Shaping a nanobody against a mycobacterial XRE family regulator

The surface this nanobody covers is a helix and its flanking loops, near the N-terminus of an XRE family transcriptional regulator from Mycobacteriaceae. It mixes hydrophobic side chains with charges of both signs. All structures and binding changes described here are a computer model's predictions, not experimental observations.

Target sequence: MTVSTEINSGWVPSDSLANRLVLVRLDRKLTQRGAAEQCGITFGEWQGMELGRATRRVDVKVRQIAMALGVDRDWLMWGGPLAPEDDGGPSTAAATSDKSS

Starting nanobody, numbered sequentially rather than by an antibody scheme: QVQLVESGGGLVRTGGSLRLSCAASGSISGEIVTKWYRQAPGLQREWIATIYTNFPTRYASSVEGRFTGSRENEETVYLYLNNLEPEDTAVYYCEVWLADTETTYWGQGTQVTVSS

Predicted structure:
């Protein structure tokens, strides 16, 4: 099974909740345990979400994560095309990626 | 203790290319996130790229398509700068975050100068 499209270069991971969680966590410089603690989610459940396991009340979990990590809830939940570099329209995750702490 | 050494900067003409490297002084492992930034005189530091262990590199829109990041191994990443323009003139910095120690390190920077 191939995951890459030949439109441009390089491998692109699937646009799944699991993969979006990995990206957000790493951009925020968090271990899985650190992300779980910051979001109020158990470590085991966080790991399960990153592995693509079924998650009870996933909409509630996504809201908690989006609020805690400062990312757009709809993008985190559903993914899809983002316009991080173009216009004046609402930007998601990328605009908040470098919060100082 | 980990120290980072950036290298590969220099003077190049418009349209030219350079390869920057960021190398850690000691053995590191685990989840490692390397970010490249640049800072031109009088401007704020600008994020350019994030290089992961197991994900494709992400780029700022200002450099996407021209710059390519890659990881050689846990200790070393590269940033290939292609089709350089005078606006790319800056000091380029790498930042490495290590999950195992939850610690961030910065290099001292390498100068890139693009002449007309």
């Amino acid at each position: 099974m191939t995951v890459s499209t030949e439109i441009n270069s390089g491998w692109v991971p699937s646009d799944s909740l699991a993969n979006r969680l990995v990206l957000v966590r790493l951009d925020r410089k968090l271990t899985q345990r650190g992300a779980a603690e910051q979001c109020g989610i158990t470590f085991g459940e966080w790991q399960g979400m990153e592995l693509g396991r079924a998650t009870r009340r996933v909409d509630v979990k996504v809201r908690q994560i989006a609020m805690a990590l400062g990312v757009d809830r709809d993008w985190l939940m559903w993914g899809g095309p983002l316009a991080p570099e173009d216009d004046g329209g609402p930007s998601t995750a990328a605009a908040t990626s470098d919060k100082s702490s | 203790q980990v120290q980072l050494v950036e290298s590969g900067g220099g003077l190049v003409r418009t349209g030219g290319s350079l390869r920057l490297s960021c190398a850690a002084s000691g053995s590191i492992s685990g989840e490692i996130v390397t970010k490249w930034y640049r800072q031109a005189p009088g401007l704020q530091r600008e994020w350019i790229a994030t290089i992961y262990t197991n994900f494709p590199t992400r780029y700022a829109s200002s450099v996407e398509g021209r710059f390519t990041g890659s990881r050689e191994n846990e200790e070393t990443v590269y940033l290939y700068l292609n089709n350089l323009e005078p606006e790319d003139t800056a000091v380029y910095y790498c930042e490495v975050w290590l999950a195992d120690t939850e610690t961030t390190y910065w290099g001292q920077g390498t100068q890139v100068t693009v002449s007309s």

At the start, the binder's CDR2 lies against the target's W11, V12, P13, N19, V22, L23, L26 and D27. CDR1 reaches target R25 and L26, and CDR3 covers target K29, L30 and T31. Substituted positions always belong to the binder, and each candidate is built from, and compared with, the best design so far.

The first candidate is N54R/E102D. N54 in CDR2 grazes target W11, and E102 in CDR3 rests on target T31. The pair scores above the start and is carried forward. R54 now packs on W11, perhaps because its long side chain can reach the indole ring, while D102 keeps the T31 contact. The binder shifts, gaining contacts that include W97 with target L26 but losing, among others, the salt bridge from E31 to target R25.

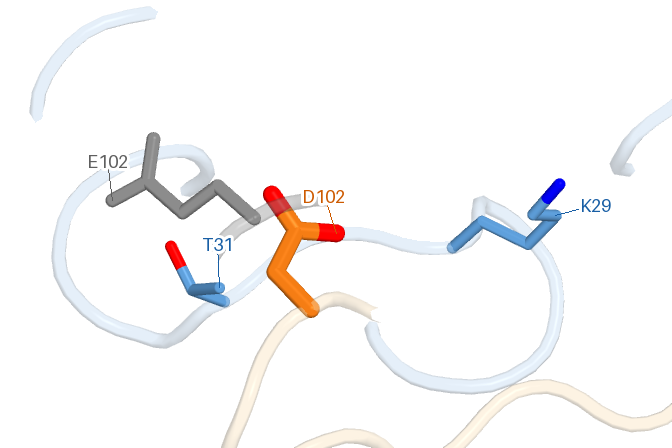
E102D beside target K29 and T31, with the old side chain gray, the new one orange and target residues blue. Only one of the repeated predictions is pictured each time, with dashes for its possible hydrogen bonds; only those that persist from model to model count as bonds in the text.

Next comes I28L/Y52F/A99G. I28 has no steady contact, A99 brushes target L26 and T31, and Y52 packs on target L23, L26 and D27, hydrogen bonding to the last. These substitutions are predicted to stabilize the complex greatly, and all are kept. F52 retains the packing without the hydrogen bond, L28 makes no steady contact, and G99 only skims T31. As the binder settles, its K35 forms a salt bridge with D27, and E31 regains R25. Removing the hydroxyl may suit the leucines and leave D27 freer to pair with lysine, though no substitution is tested alone.

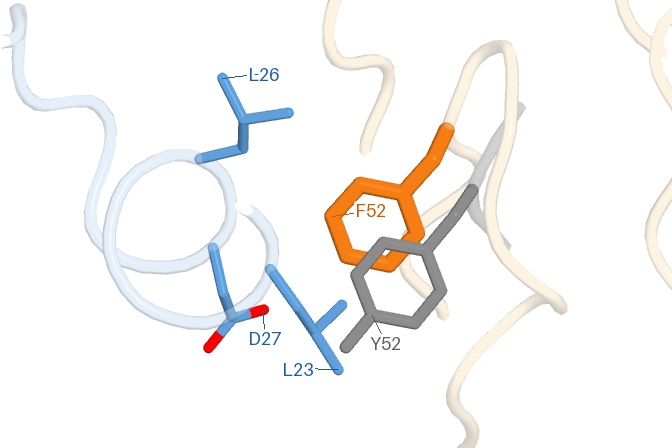
Y52F with target L23, L26 and D27.

E95P/G99T alters CDR3, where E95 forms a salt bridge with target K29 and G99 lies lightly against target T31. The candidate scores far below the best design so far. The model cannot place it with confidence, so its contacts are unknown. Proline removes the charge that pairs with K29 and may also distort the backbone.

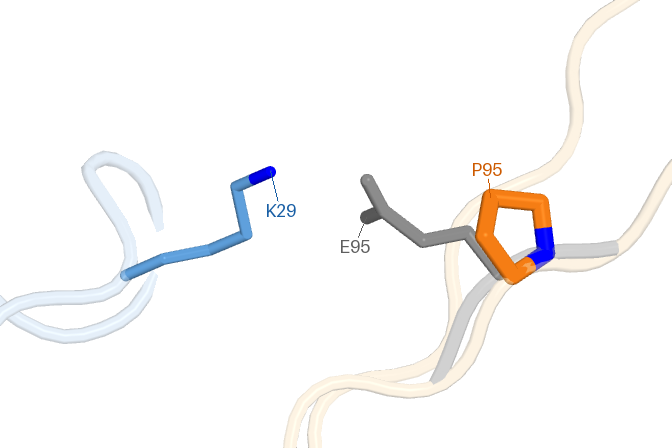
E95P overlaid on the earlier pose, with target K29.

In T50R/R58H, both positions face target D27, which T50 just reaches and R58 holds in a salt bridge. A large destabilization is predicted, with no reliable binding geometry. Histidine is shorter than arginine and mostly uncharged, and an arginine at 50 may be too crowded to take over.

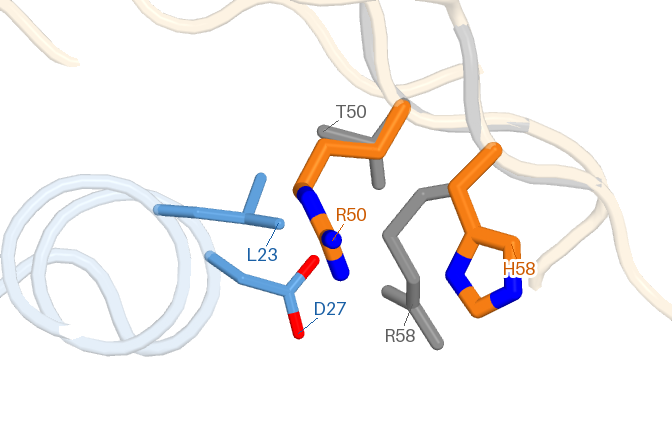
R58H and T50R overlaid on the earlier pose, with target L23 and D27.

T53G/T104S replaces two threonines, neither in steady contact with the target. It scores much lower, and its placement is uncertain. Contacts do not explain this, although glycine might loosen CDR2 right beside F52.

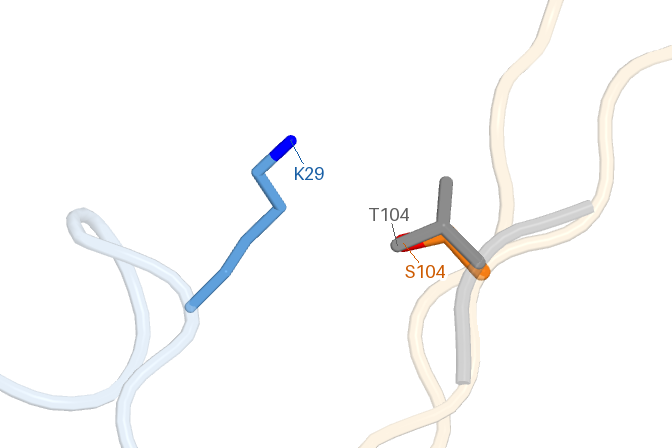
T104S overlaid on the earlier pose, with target K29.

F52N/W97Y changes two aromatics. F52 covers target L23, L26 and D27, while W97 spans target L26, K29, L30 and T31. The pair is predicted to destabilize the complex severely, and no convincing arrangement emerges. Both replacements are smaller and more polar, so they probably cover the leucines less well.

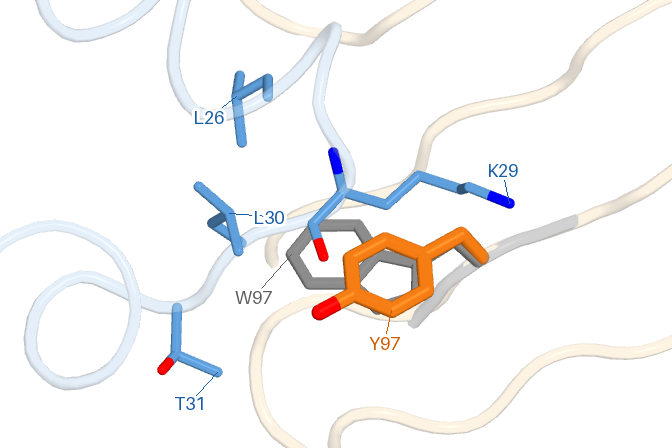
W97Y overlaid on the earlier pose, with target L26, K29, L30 and T31.

S29G/T34N/T53V involves three residues with no lasting hold on the target. It scores about level with the best design so far and is not adopted. The binder moves, but the new residues likewise stay off the interface, which may be why they are tolerated.

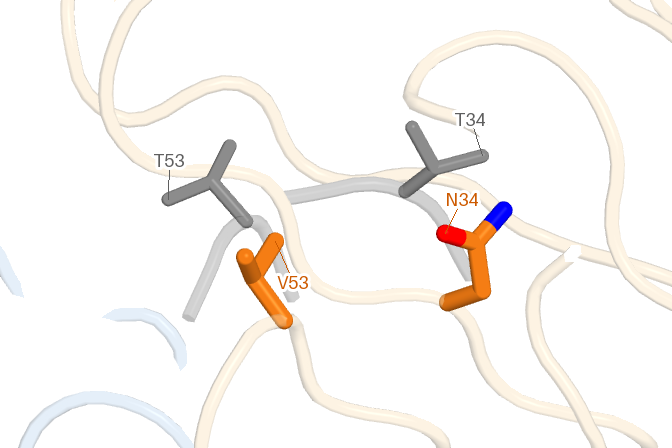
T53V and T34N, with no target residue near enough to draw.

R54K/F55Q returns to CDR2. Here R54 hydrogen bonds to target N19, and F55 packs against target P13, N19, V22, L23 and L26. The candidate falls far below the best design so far, without a dependable docking position. Glutamine is probably a poor partner for this largely nonpolar patch, and lysine may not reproduce arginine's hydrogen bond.

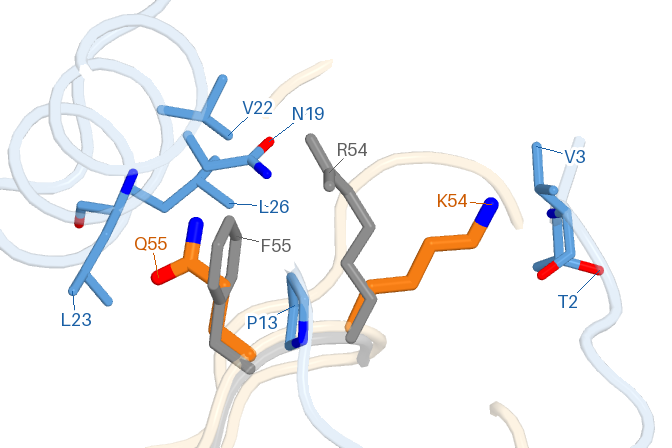
F55Q and R54K overlaid on the earlier pose, with target residues including P13, N19, V22 and L23.

F55Y/W97F exchanges the rings lying on that patch and on target L26, K29, L30 and T31. The predicted result is strong destabilization, with the binder's position unresolved. Aromatic character alone seems insufficient: tyrosine may bury a hydroxyl, and phenylalanine covers less surface than tryptophan.

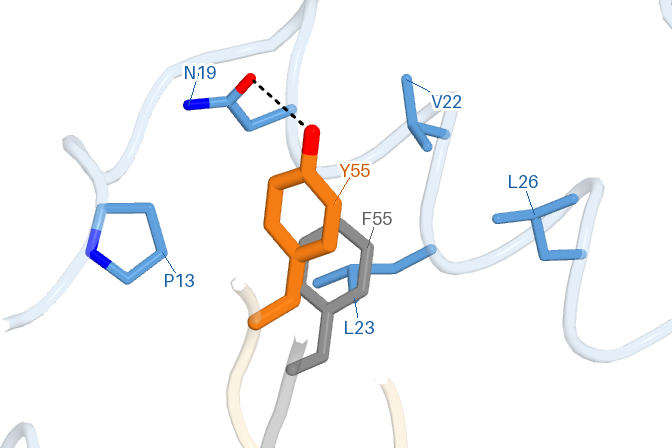
F55Y with target P13, N19, V22, L23 and L26.

T50F/F52W/F55L changes the threonine at the edge of target D27 and both phenylalanines on target L23 and L26. It scores far lower and yields no trustworthy complex. All three replacements are hydrophobic, so shape is the likelier problem, with added bulk at 50 and 52 and no flat ring at 55.

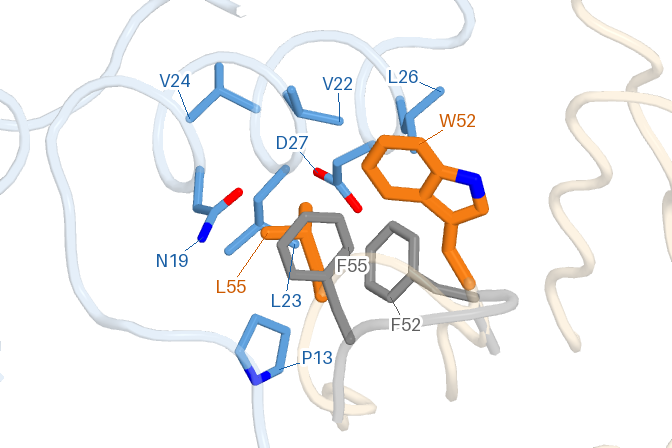
F55L and F52W overlaid on the earlier pose, with target residues including V22, L23, L26 and D27.

In E31P/T50L, the outgoing glutamate pairs with target R25 and packs on target L26, while T50 lightly meets target D27. The complex is predicted to be greatly destabilized, and its geometry is unclear. Proline cannot form the salt bridge, and leucine may crowd the aspartate.

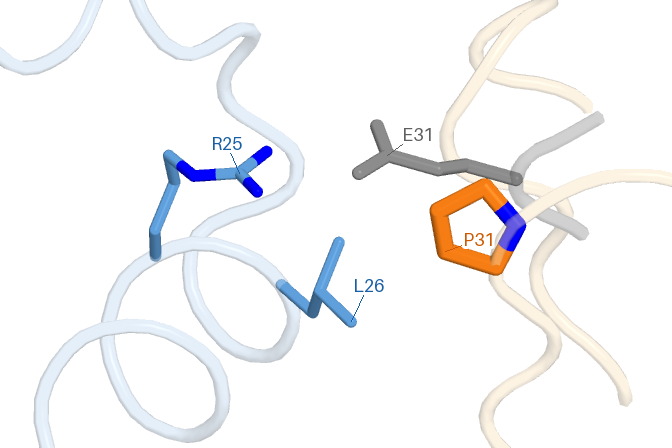
E31P with target R25 and L26.

S29T/F55W/R58G alters a serine without steady contacts, the ring on the patch around target V22, and the arginine paired with target D27. This candidate scores far below the best design so far and cannot be positioned reliably. Glycine gives up the salt bridge, and tryptophan may be too large for the patch.

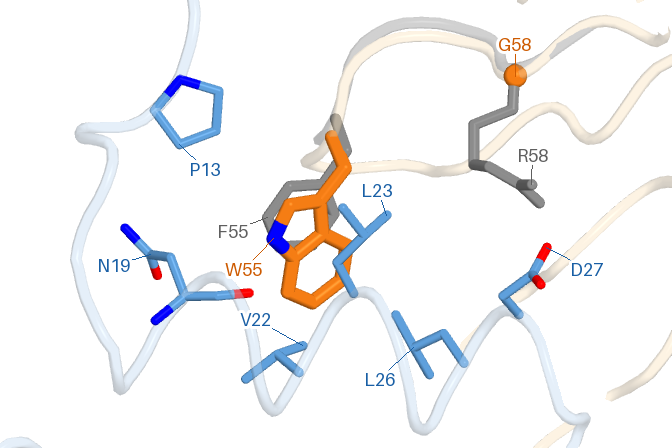
F55W and R58G overlaid on the earlier pose, with target residues including P13, V22, L23 and D27.

G30S/R58K combines a substitution away from the interface with another at the salt bridge to target D27. Predicted stability is essentially unchanged, and neither is kept. K58 preserves the bridge and hydrogen bonds to the backbone of target G89, while S30 finds no partner and binder P56 slips off target V12. Set beside the histidine and glycine candidates, this suggests that position 58 needs a long, positive side chain.

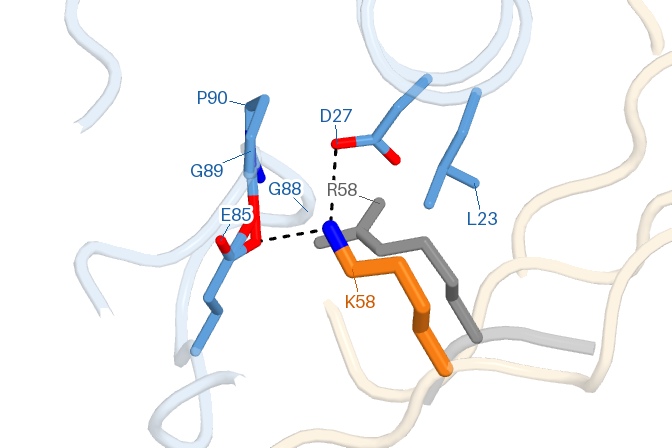
R58K with target residues including L23, D27 and G89.

T101V/T104S changes two CDR3 threonines that lack steady target contacts. It scores above the best design so far and takes its place. V101 remains off the interface, S104 just grazes target K29, and W97 leaves target L26 as the binder shifts. These contacts do not account for the gain. Because T104S is accepted here, suspicion for the earlier T53G/T104S result falls mainly on the glycine.

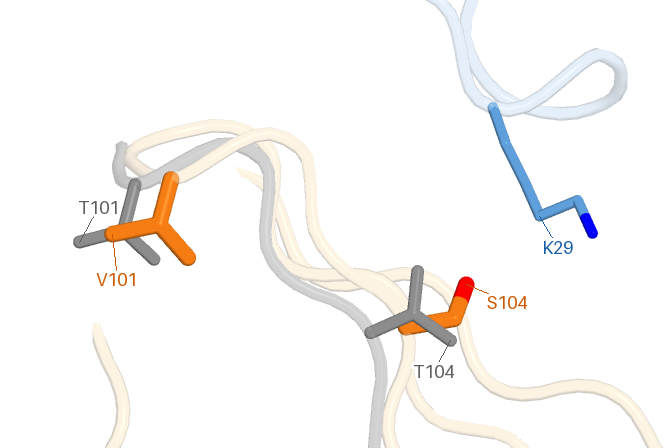
T104S and T101V with target K29.

In P56I/D102N, the original residues rest on target V12 and T31, respectively. The substitutions are predicted to destabilize the complex markedly. N102 still touches T31, but I56 packs on target L23 instead of V12. Binder F55 gains target W11 while losing P13 and N19, and R54 loses its hydrogen bond to N19. Proline probably holds CDR2 in shape, though the lost charge at 102 may also matter.

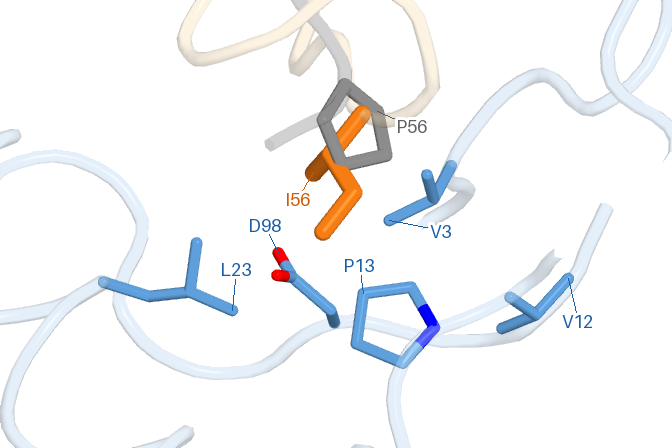
P56I with target residues including V12, P13 and L23.

R54F/F55I replaces the arginine touching target W11 and N19 and the ring on target P13, N19, V22 and L23. It scores much lower, with no credible placement. Phenylalanine cannot supply the side-chain hydrogen bond to N19, and branched isoleucine may fit the patch less well than a ring.

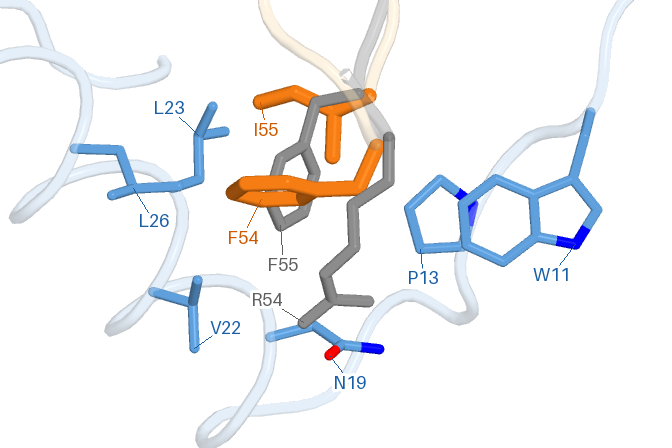
F55I and R54F overlaid on the earlier pose, with target residues including W11, P13, N19 and V22.

E31P/T50Y revisits the glutamate on target R25 and L26 and the threonine bordering target D27. Heavy destabilization is predicted, and the binding geometry is again uncertain. As with E31P/T50L, the lost salt bridge, a stiffened CDR1 or bulk at 50 could be responsible.

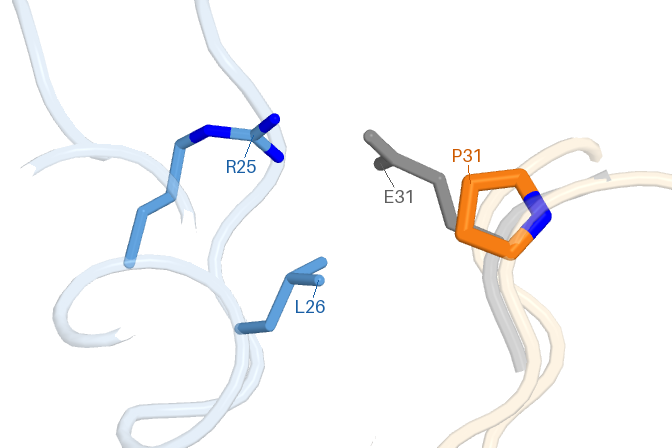
E31P overlaid on the earlier pose, with target R25 and L26.

D102E/T103K/S104T restores two starting residues and adds a lysine. D102 packs on target T31, T103 has no steady contact, and S104 brushes target K29. The candidate scores far below the best design so far. The three positions keep the same contacts, but the binder shifts and W97 loses T31. That only partly explains the drop, and repulsion between the new lysine and K29 is another possibility.

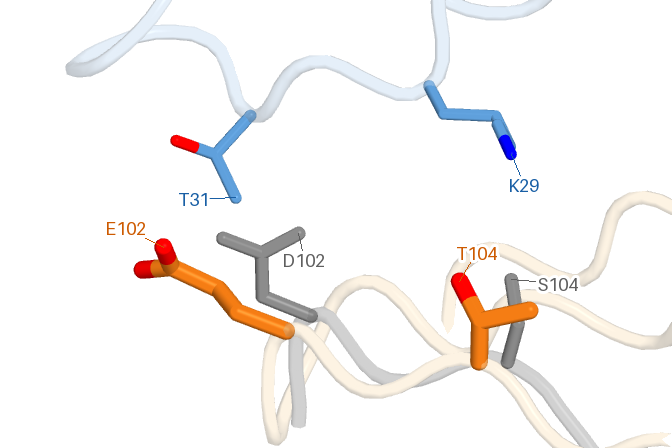
D102E and S104T with target K29 and T31.

The best design overall carries I28L/Y52F/N54R/A99G/T101V/E102D/T104S. It scores far above the start, and its interface is modelled with confidence.

Final nanobody: QVQLVESGGGLVRTGGSLRLSCAASGSLSGEIVTKWYRQAPGLQREWIATIFTRFPTRYASSVEGRFTGSRENEETVYLYLNNLEPEDTAVYYCEVWLGDVDTSYWGQGTQVTVSS

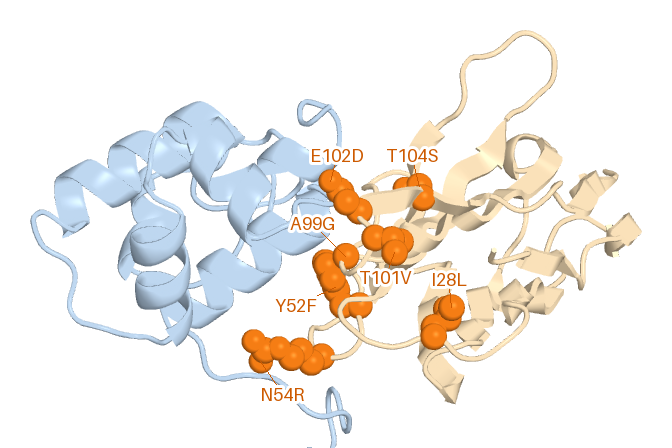
The final complex, with the target pale blue, the binder pale orange and side chains that differ from the start as orange spheres.

For this target, the predictions favor closely fitted rings bordered by complementary charges. Phenylalanine at binder position 52 covers target L23 and L26, phenylalanine at 55 covers target P13, N19, V22 and L23, and tryptophan at 97 lies across target K29, L30 and T31. Binder E31 and E95 pair with target R25 and K29, while binder K35 and an arginine or lysine at 58 pair with target D27. Around the edge, the binder's V33 meets L26, R54 reaches W11 and N19, P56 rests on V12, and D102 touches T31.

The predictions argue against resizing those rings or making them polar, removing the salt bridges, putting bulk at 50 or glycine at 53, and replacing P56. Because substitutions always come in groups here, these are patterns across candidates rather than isolated effects.